# Nanobody variants against an Xre/MbcA/ParS-like antitoxin

The target was the antitoxin Xre/MbcA/ParS-like toxin-binding domain-containing protein.

Target sequence: MLAEVLRDHGYTAYRVRLRSLLDIPESATDFEIHTRITQGFPAARLMQLTEAGVVTPLERDQIIPLRTLKSRIERDQPLTVEESDRFFRAAHITAMAEAVFGDREKARRWLSKPKERFSGLTPMQMLTTQQGTAQVEEMLLQIVEGLAL

Starting nanobody, numbered sequentially: EVQLVESGGGVVQPGGSLRLSCAASGFTLSRNNMYWYRQAAGIERELIASILFFGGTNYVDSVKGRFTISRDNSENTMYLQMNSLRAEDTGLYYCAKGVPLTFWEYFFRVPGEIVWGQGTLVTVSS

All structures and binding changes were computational predictions, not laboratory measurements.

## p.Gly98Leu

The CDR3 mutation p.Gly98Leu gave a large predicted gain, and this variant became the incumbent, the design on which further mutations were made. The starting nanobody could not be placed reliably on the target, whereas the variant docked with Leu98 against Glu145 of a target helix. Leucine may have helped by adding packing surface, by restraining a backbone that glycine had left flexible, or both.

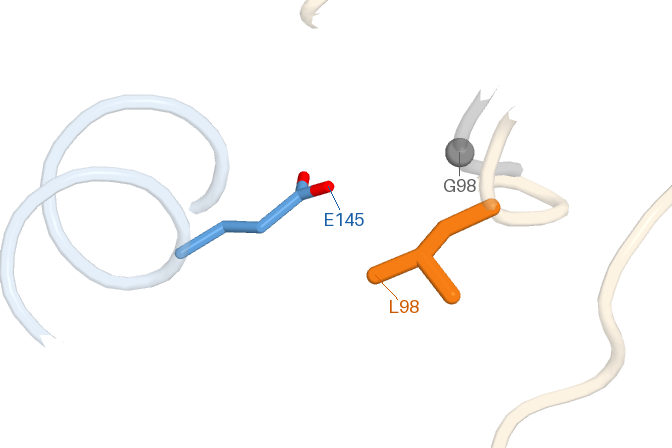
The p.Gly98Leu site, with the old residue in gray, the new side chain in orange and target Glu145 in blue. Here and below, any dashes link polar atoms that lie close in one sampled model; the text counts only contacts that most of the models share.

## p.Tyr106Phe

Predicted binding was essentially unchanged by p.Tyr106Phe in CDR3, and the incumbent was retained. Both rings lay against target Arg7, Leu141 and Val144, and Phe106 also made a backbone hydrogen bond to Arg7. The tyrosine hydroxyl therefore appeared dispensable on this largely nonpolar patch.

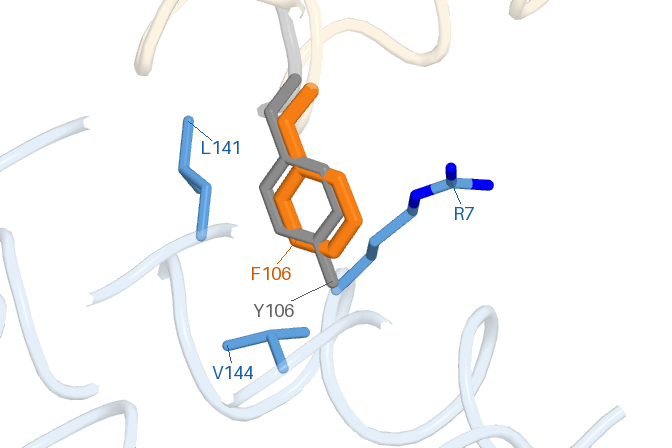
The p.Tyr106Phe site with target Arg7, Leu141 and Val144.

## p.Leu52Trp/p.Tyr106Ser/p.Arg109Lys

The combination p.Leu52Trp/p.Tyr106Ser/p.Arg109Lys was predicted to be severely damaging and was discarded. In the incumbent, CDR2 Leu52 rested on target Gly146, while in CDR3 Tyr106 covered the nonpolar patch and Arg109 formed a salt bridge with target Asp8. The variant had no dependable binding mode. Tryptophan may have crowded the helix and serine may have left the patch bare, but their effects could not be separated.

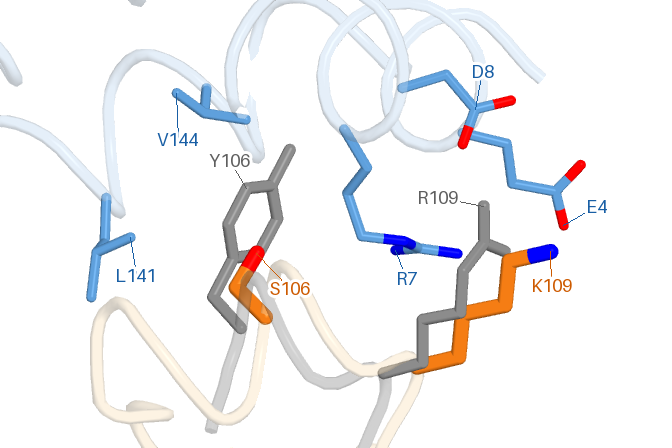
The p.Tyr106Ser/p.Arg109Lys sites with target Glu4, Arg7, Asp8, Leu141 and Val144.

## p.Asn33His/p.Thr102Leu

With p.Asn33His/p.Thr102Leu, predicted binding was greatly reduced, so the incumbent stood. Asn33 in CDR1 had hydrogen-bonded to target Glu145 and to the backbone of target Gln142, whereas CDR3 Thr102 had only grazed target Leu141. The variant could not be positioned reliably. The earlier contacts made Asn33 the likelier source of the loss, although this pair alone could not establish that.

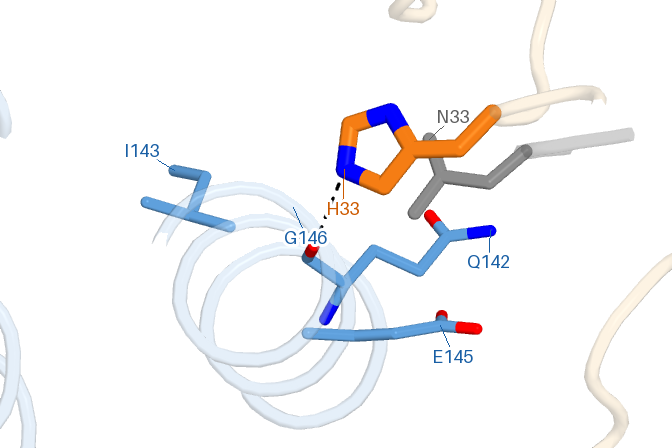
The p.Asn33His site with target Gln142, Ile143, Glu145 and Gly146.

## p.Asn33Lys/p.Leu52Gln

The pair p.Asn33Lys/p.Leu52Gln produced a large predicted loss and was not kept. No credible complex emerged. Although lysine could in principle pair with target Glu145, it is much longer than asparagine and probably could not reproduce its hydrogen bonds. Glutamine simultaneously put a polar group where binder Leu52 had covered target Gly146, so either mutation could have contributed.

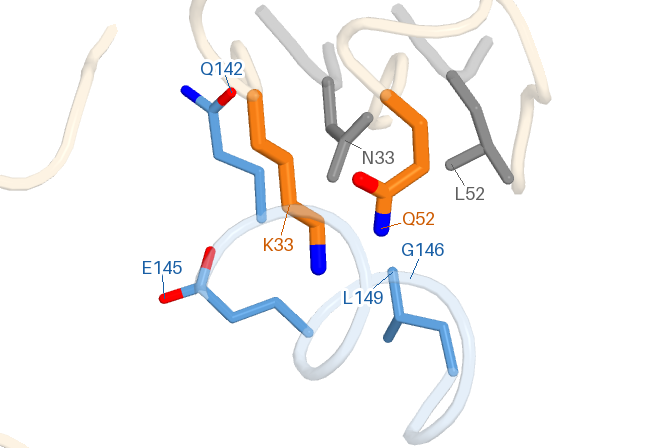
The p.Asn33Lys/p.Leu52Gln sites with target Gln142, Glu145, Gly146 and Leu149.

## p.Asn33His

On its own, p.Asn33His was predicted to be highly damaging and was rejected. This single CDR1 change was enough to leave the docking uncertain. Histidine can donate and accept hydrogen bonds, but its ring is bulkier than an amide and presents them at different angles. Bridging target Glu145 and the Gln142 backbone thus seemed to depend on the shape of asparagine as well as its polarity.

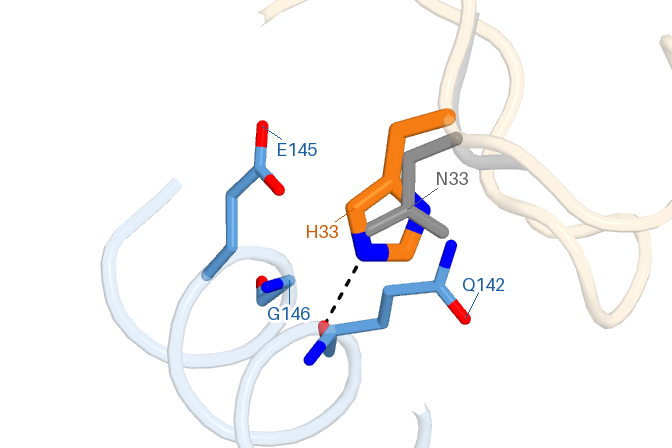
The p.Asn33His site with target Gln142, Glu145 and Gly146.

## p.Phe103Thr

In CDR3, p.Phe103Thr reduced predicted binding and was not adopted. Phe103 had nestled against target Tyr14, His92 and Met96, but threonine made no consistent contact, and the nanobody shifted. Binder Trp104 moved from target Tyr11 to Tyr14, and binder Phe107 replaced Tyr106 on target Leu141 and Val144. The large ring at position 103 probably held the loop in register across these helices.

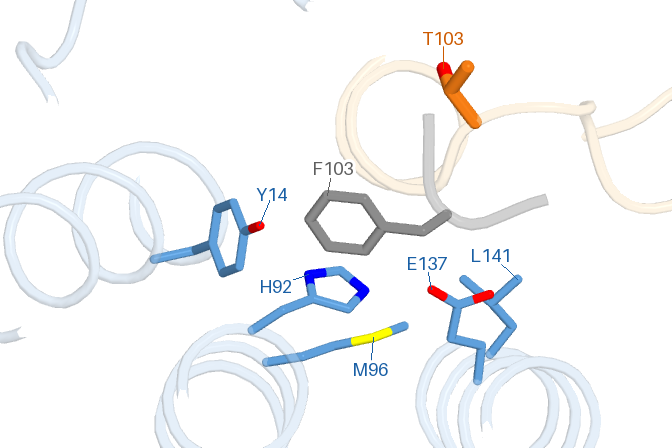
The p.Phe103Thr site with target Tyr14, His92, Met96, Glu137 and Leu141.

## p.Asn33His/p.Phe53Thr

For p.Asn33His/p.Phe53Thr, the predicted loss was large, and the incumbent remained. Phe53 in CDR2 had lain against target Arg117, Met139, Gln142 and Ile143, a surface that threonine would be too small to cover. The variant lacked a trustworthy placement, but so had p.Asn33His alone, which left the cost of removing the ring unknown.

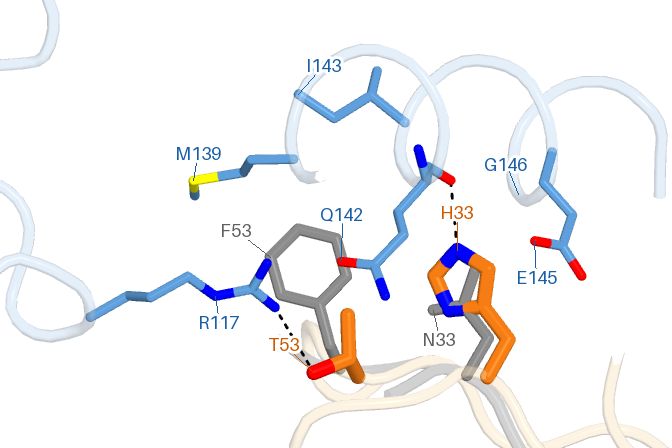
The p.Asn33His/p.Phe53Thr sites with target Arg117, Met139, Gln142, Ile143, Glu145 and Gly146.

## p.Tyr106Met

The mutation p.Tyr106Met was predicted to be damaging and was set aside. Methionine kept the contacts with target Leu141 and Val144 and reached Met96 and Val100, but gave up Arg7. Binder Phe107 also left Arg7, for target Tyr14 and Ala99. Since phenylalanine had been tolerated here, a flat ring against the arginine seemed to matter beyond hydrophobicity alone.

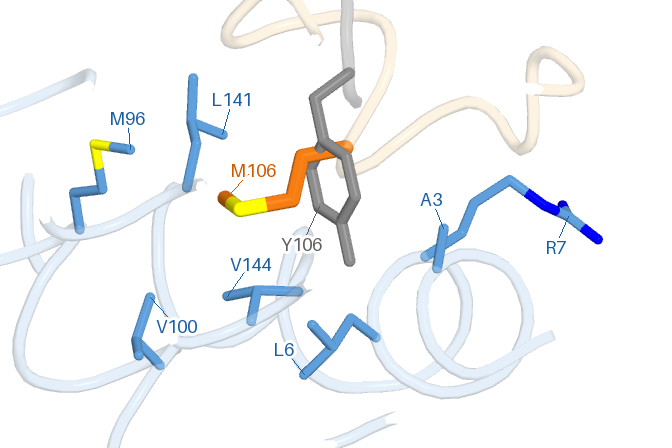
The p.Tyr106Met site with target residues including Arg7, Met96, Val100, Leu141 and Val144.

## p.Leu98Ala/p.Trp104Phe/p.Val110Gln

The CDR3 combination p.Leu98Ala/p.Trp104Phe/p.Val110Gln was predicted to be tolerated but did not displace the incumbent. Packing of position 98 against target Glu145 dwindled to a marginal contact, and Phe104 merely brushed target Asp30, whereas tryptophan had rested on Tyr11. Position 110 made no lasting contact in either design. The tolerance of alanine suggested that the earlier gain at position 98 owed more to replacing glycine than to the bulk of leucine.

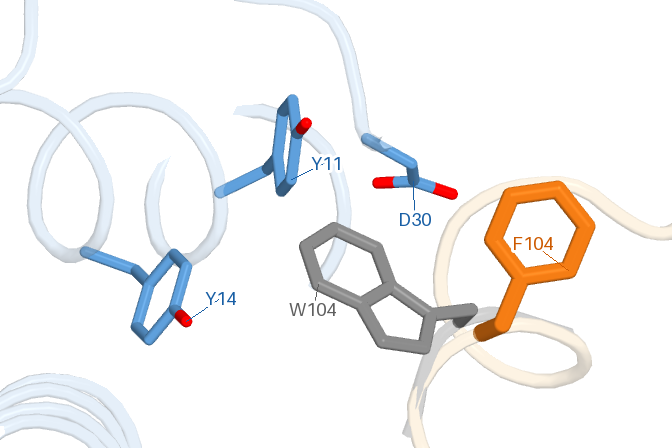
The p.Trp104Phe site with target Tyr11, Tyr14 and Asp30.

## p.Tyr35Asn/p.Ser50Thr/p.Pro100Ser

Introducing p.Tyr35Asn/p.Ser50Thr/p.Pro100Ser led to a predicted loss, and the variant was dropped. Its position on the target was unresolved. CDR1 Tyr35 had hydrogen-bonded to target Glu145 and packed against both Glu145 and Leu149, while CDR2 Ser50 and CDR3 Pro100 had only skimmed target Leu149 and Glu138, respectively. Losing the reach of tyrosine was a plausible cause, though it was not tested alone.

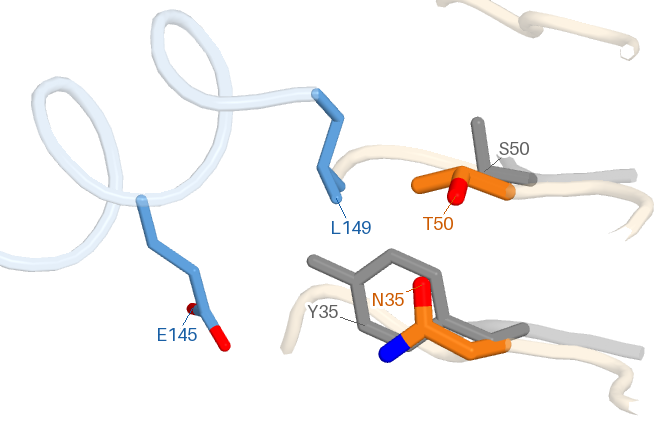
The p.Tyr35Asn/p.Ser50Thr sites with target Glu145 and Leu149.

## p.Arg31Pro/p.Asn33Tyr/p.Leu101Tyr

After p.Arg31Pro/p.Asn33Tyr/p.Leu101Tyr, predicted binding was sharply reduced, and the incumbent was kept. No convincing docking remained. The backbone of CDR1 Arg31 had hydrogen-bonded to target Arg117 and Gln142, an arrangement that proline could distort, while CDR3 Leu101 had scarcely reached target Leu141. As in the other variants lacking Asn33, disruption at that position may have been sufficient.

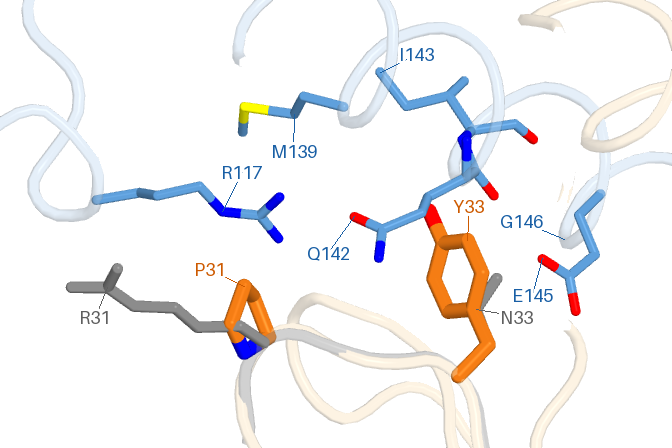
The p.Arg31Pro/p.Asn33Tyr sites, overlaid on the incumbent's pose, with target residues including Arg117, Gln142 and Glu145.

## p.Arg31Tyr

The CDR1 mutation p.Arg31Tyr was predicted to be advantageous and gave the new incumbent. Tyrosine preserved the backbone hydrogen bonds to target Arg117 and Gln142 and the packing against Arg117, a loop residue. Elsewhere, binder Pro100 settled against target Glu138, and binder Phe108 drew back from target Tyr11. The local contacts did not explain the gain, but a neutral ring may be a better neighbor for Arg117 than another positive charge.

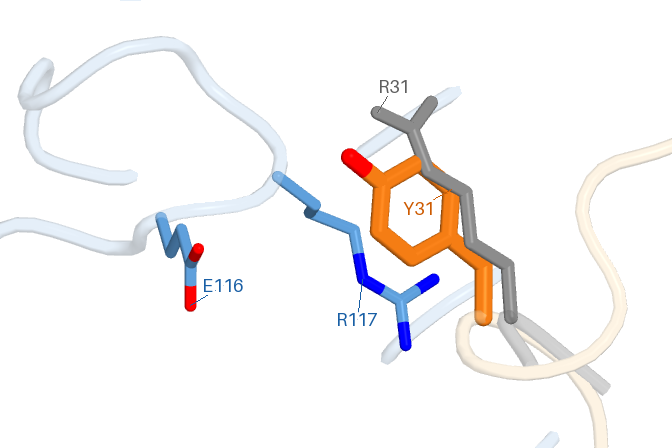
The p.Arg31Tyr site with target Glu116 and Arg117.

## p.Phe54Gln/p.Tyr106Phe/p.Glu113Gln

With p.Phe54Gln/p.Tyr106Phe/p.Glu113Gln, predicted binding improved, and all three mutations were carried forward. In CDR2, Gln54 lightly touched target Ile143, where phenylalanine had made no stable contact. Phe106 kept its packing and added the backbone hydrogen bond to target Arg7, while CDR3 position 113 stayed out of regular contact. Because p.Tyr106Phe had been neutral in an earlier background, the other mutations or the combination may have been responsible; the contacts offered no clear explanation.

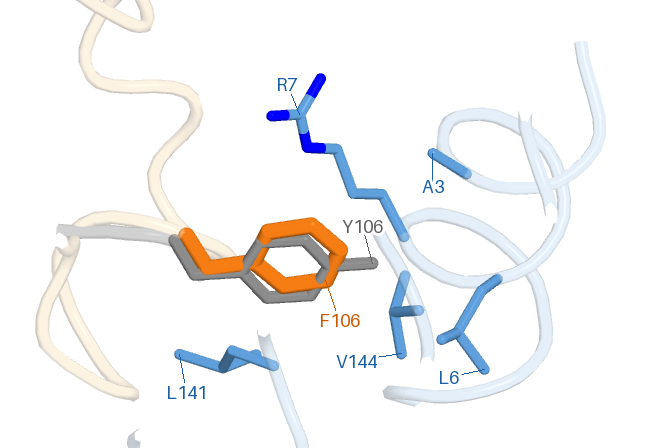
The p.Tyr106Phe site with target Ala3, Leu6, Arg7, Leu141 and Val144.

## p.Tyr31His/p.Phe103Ile

The pair p.Tyr31His/p.Phe103Ile brought a predicted loss and was not retained. His31 kept the contacts of tyrosine, whereas Ile103 held target His92 and Met96 but lost Tyr14 and Glu137. Binder Phe107 picked up Tyr14, and binder Arg109 moved away from target Arg7. The smaller footprint at position 103 echoed the threonine result, although a contribution from histidine could not be excluded.

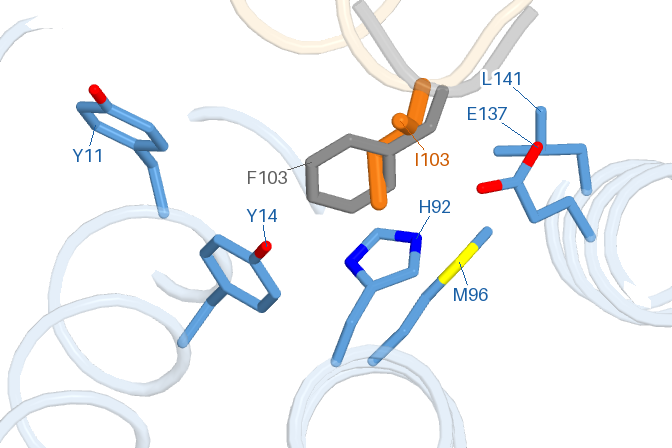
The p.Phe103Ile site with target residues including Tyr14, His92, Met96 and Glu137.

## p.Phe108Gly/p.Arg109Gly

In CDR3, p.Phe108Gly/p.Arg109Gly yielded a predicted gain and became the incumbent. Phe108 had made only a glancing contact with target Tyr11, which glycine lost. Arg109 had formed salt bridges with target Glu4 and Asp8 but also pressed against the like-charged Arg7, which Gly109 hardly touched. Relief of that repulsion, or greater freedom for the loop to turn, may have outweighed the salt bridges; neither mutation was tested alone.

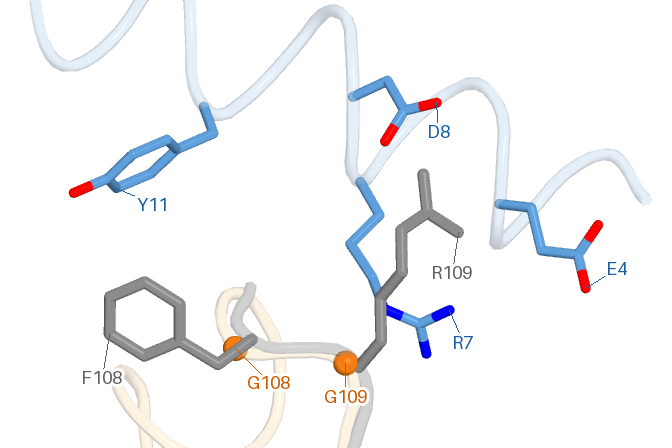
The p.Phe108Gly/p.Arg109Gly sites with target Glu4, Arg7, Asp8 and Tyr11.

## p.Tyr31Ala

The mutation p.Tyr31Ala was predicted to be damaging, so tyrosine stayed. Alanine maintained the backbone hydrogen bonds to target Arg117 and Gln142 but no longer packed against Arg117. Binder Phe53 gained contact with that arginine, apparently without compensating. This suggested that the tyrosine ring contributed packing of its own, beyond removing the original positive charge.

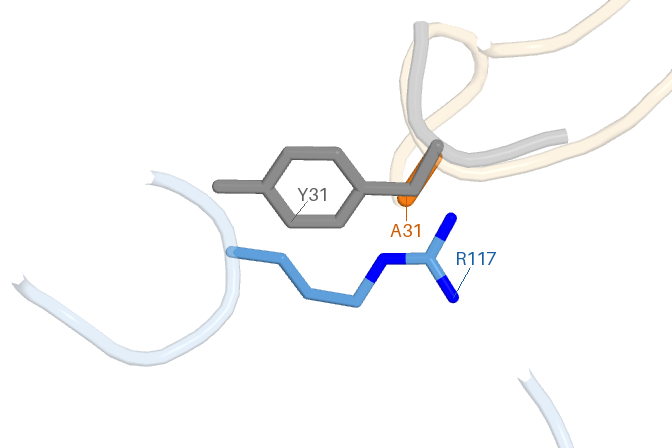
The p.Tyr31Ala site with target Arg117.

## Final design and target preferences

The best design carried p.Arg31Tyr/p.Phe54Gln/p.Gly98Leu/p.Tyr106Phe/p.Phe108Gly/p.Arg109Gly/p.Glu113Gln. Its predicted binding was greatly improved over the start, and its interface was modelled with confidence.

Final sequence: EVQLVESGGGVVQPGGSLRLSCAASGFTLSYNNMYWYRQAAGIERELIASILFQGGTNYVDSVKGRFTISRDNSENTMYLQMNSLRAEDTGLYYCAKLVPLTFWEFFGGVPGQIVWGQGTLVTVSS

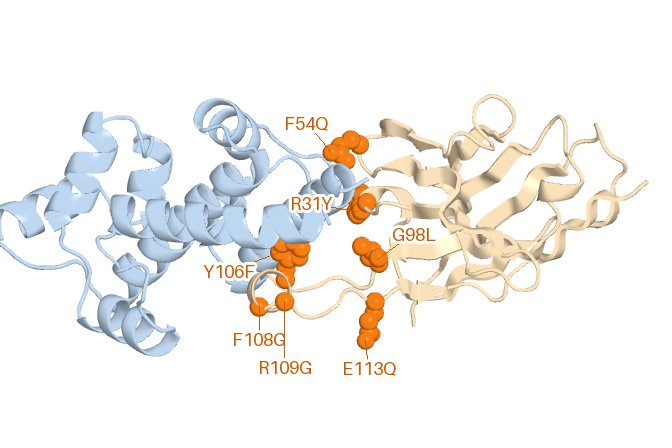
The final complex, with the target in pale blue, the binder in pale orange and side chains differing from the start as orange spheres.

The predictions favored a binder with precise polar contacts to the target helix bearing Gln142 and Glu145. Binder Asn32, Asn33 and Tyr35 supplied side chains suited to hydrogen bonding there, while Leu52, Phe53, Leu98 and Pro100 packed along the stretch from target Glu138 to Gly146. Aromatic rings were preferred around this core: Tyr31 against target Arg117, Phe103 among target Tyr11, Tyr14, His92, Met96 and Glu137, and phenylalanine or tyrosine at position 106 against target Arg7, Leu141 and Val144. Binder Phe107 added packing against target Arg7 and Tyr11.

The predictions argued most strongly against replacing binder Asn33 or leaving glycine at position 98, and also disfavored small or nonaromatic side chains at positions 31, 103 and 106. Less directly, since the evidence came from combined mutations, they supported keeping Tyr35 and Leu52 and avoiding a positive charge beside target Arg7.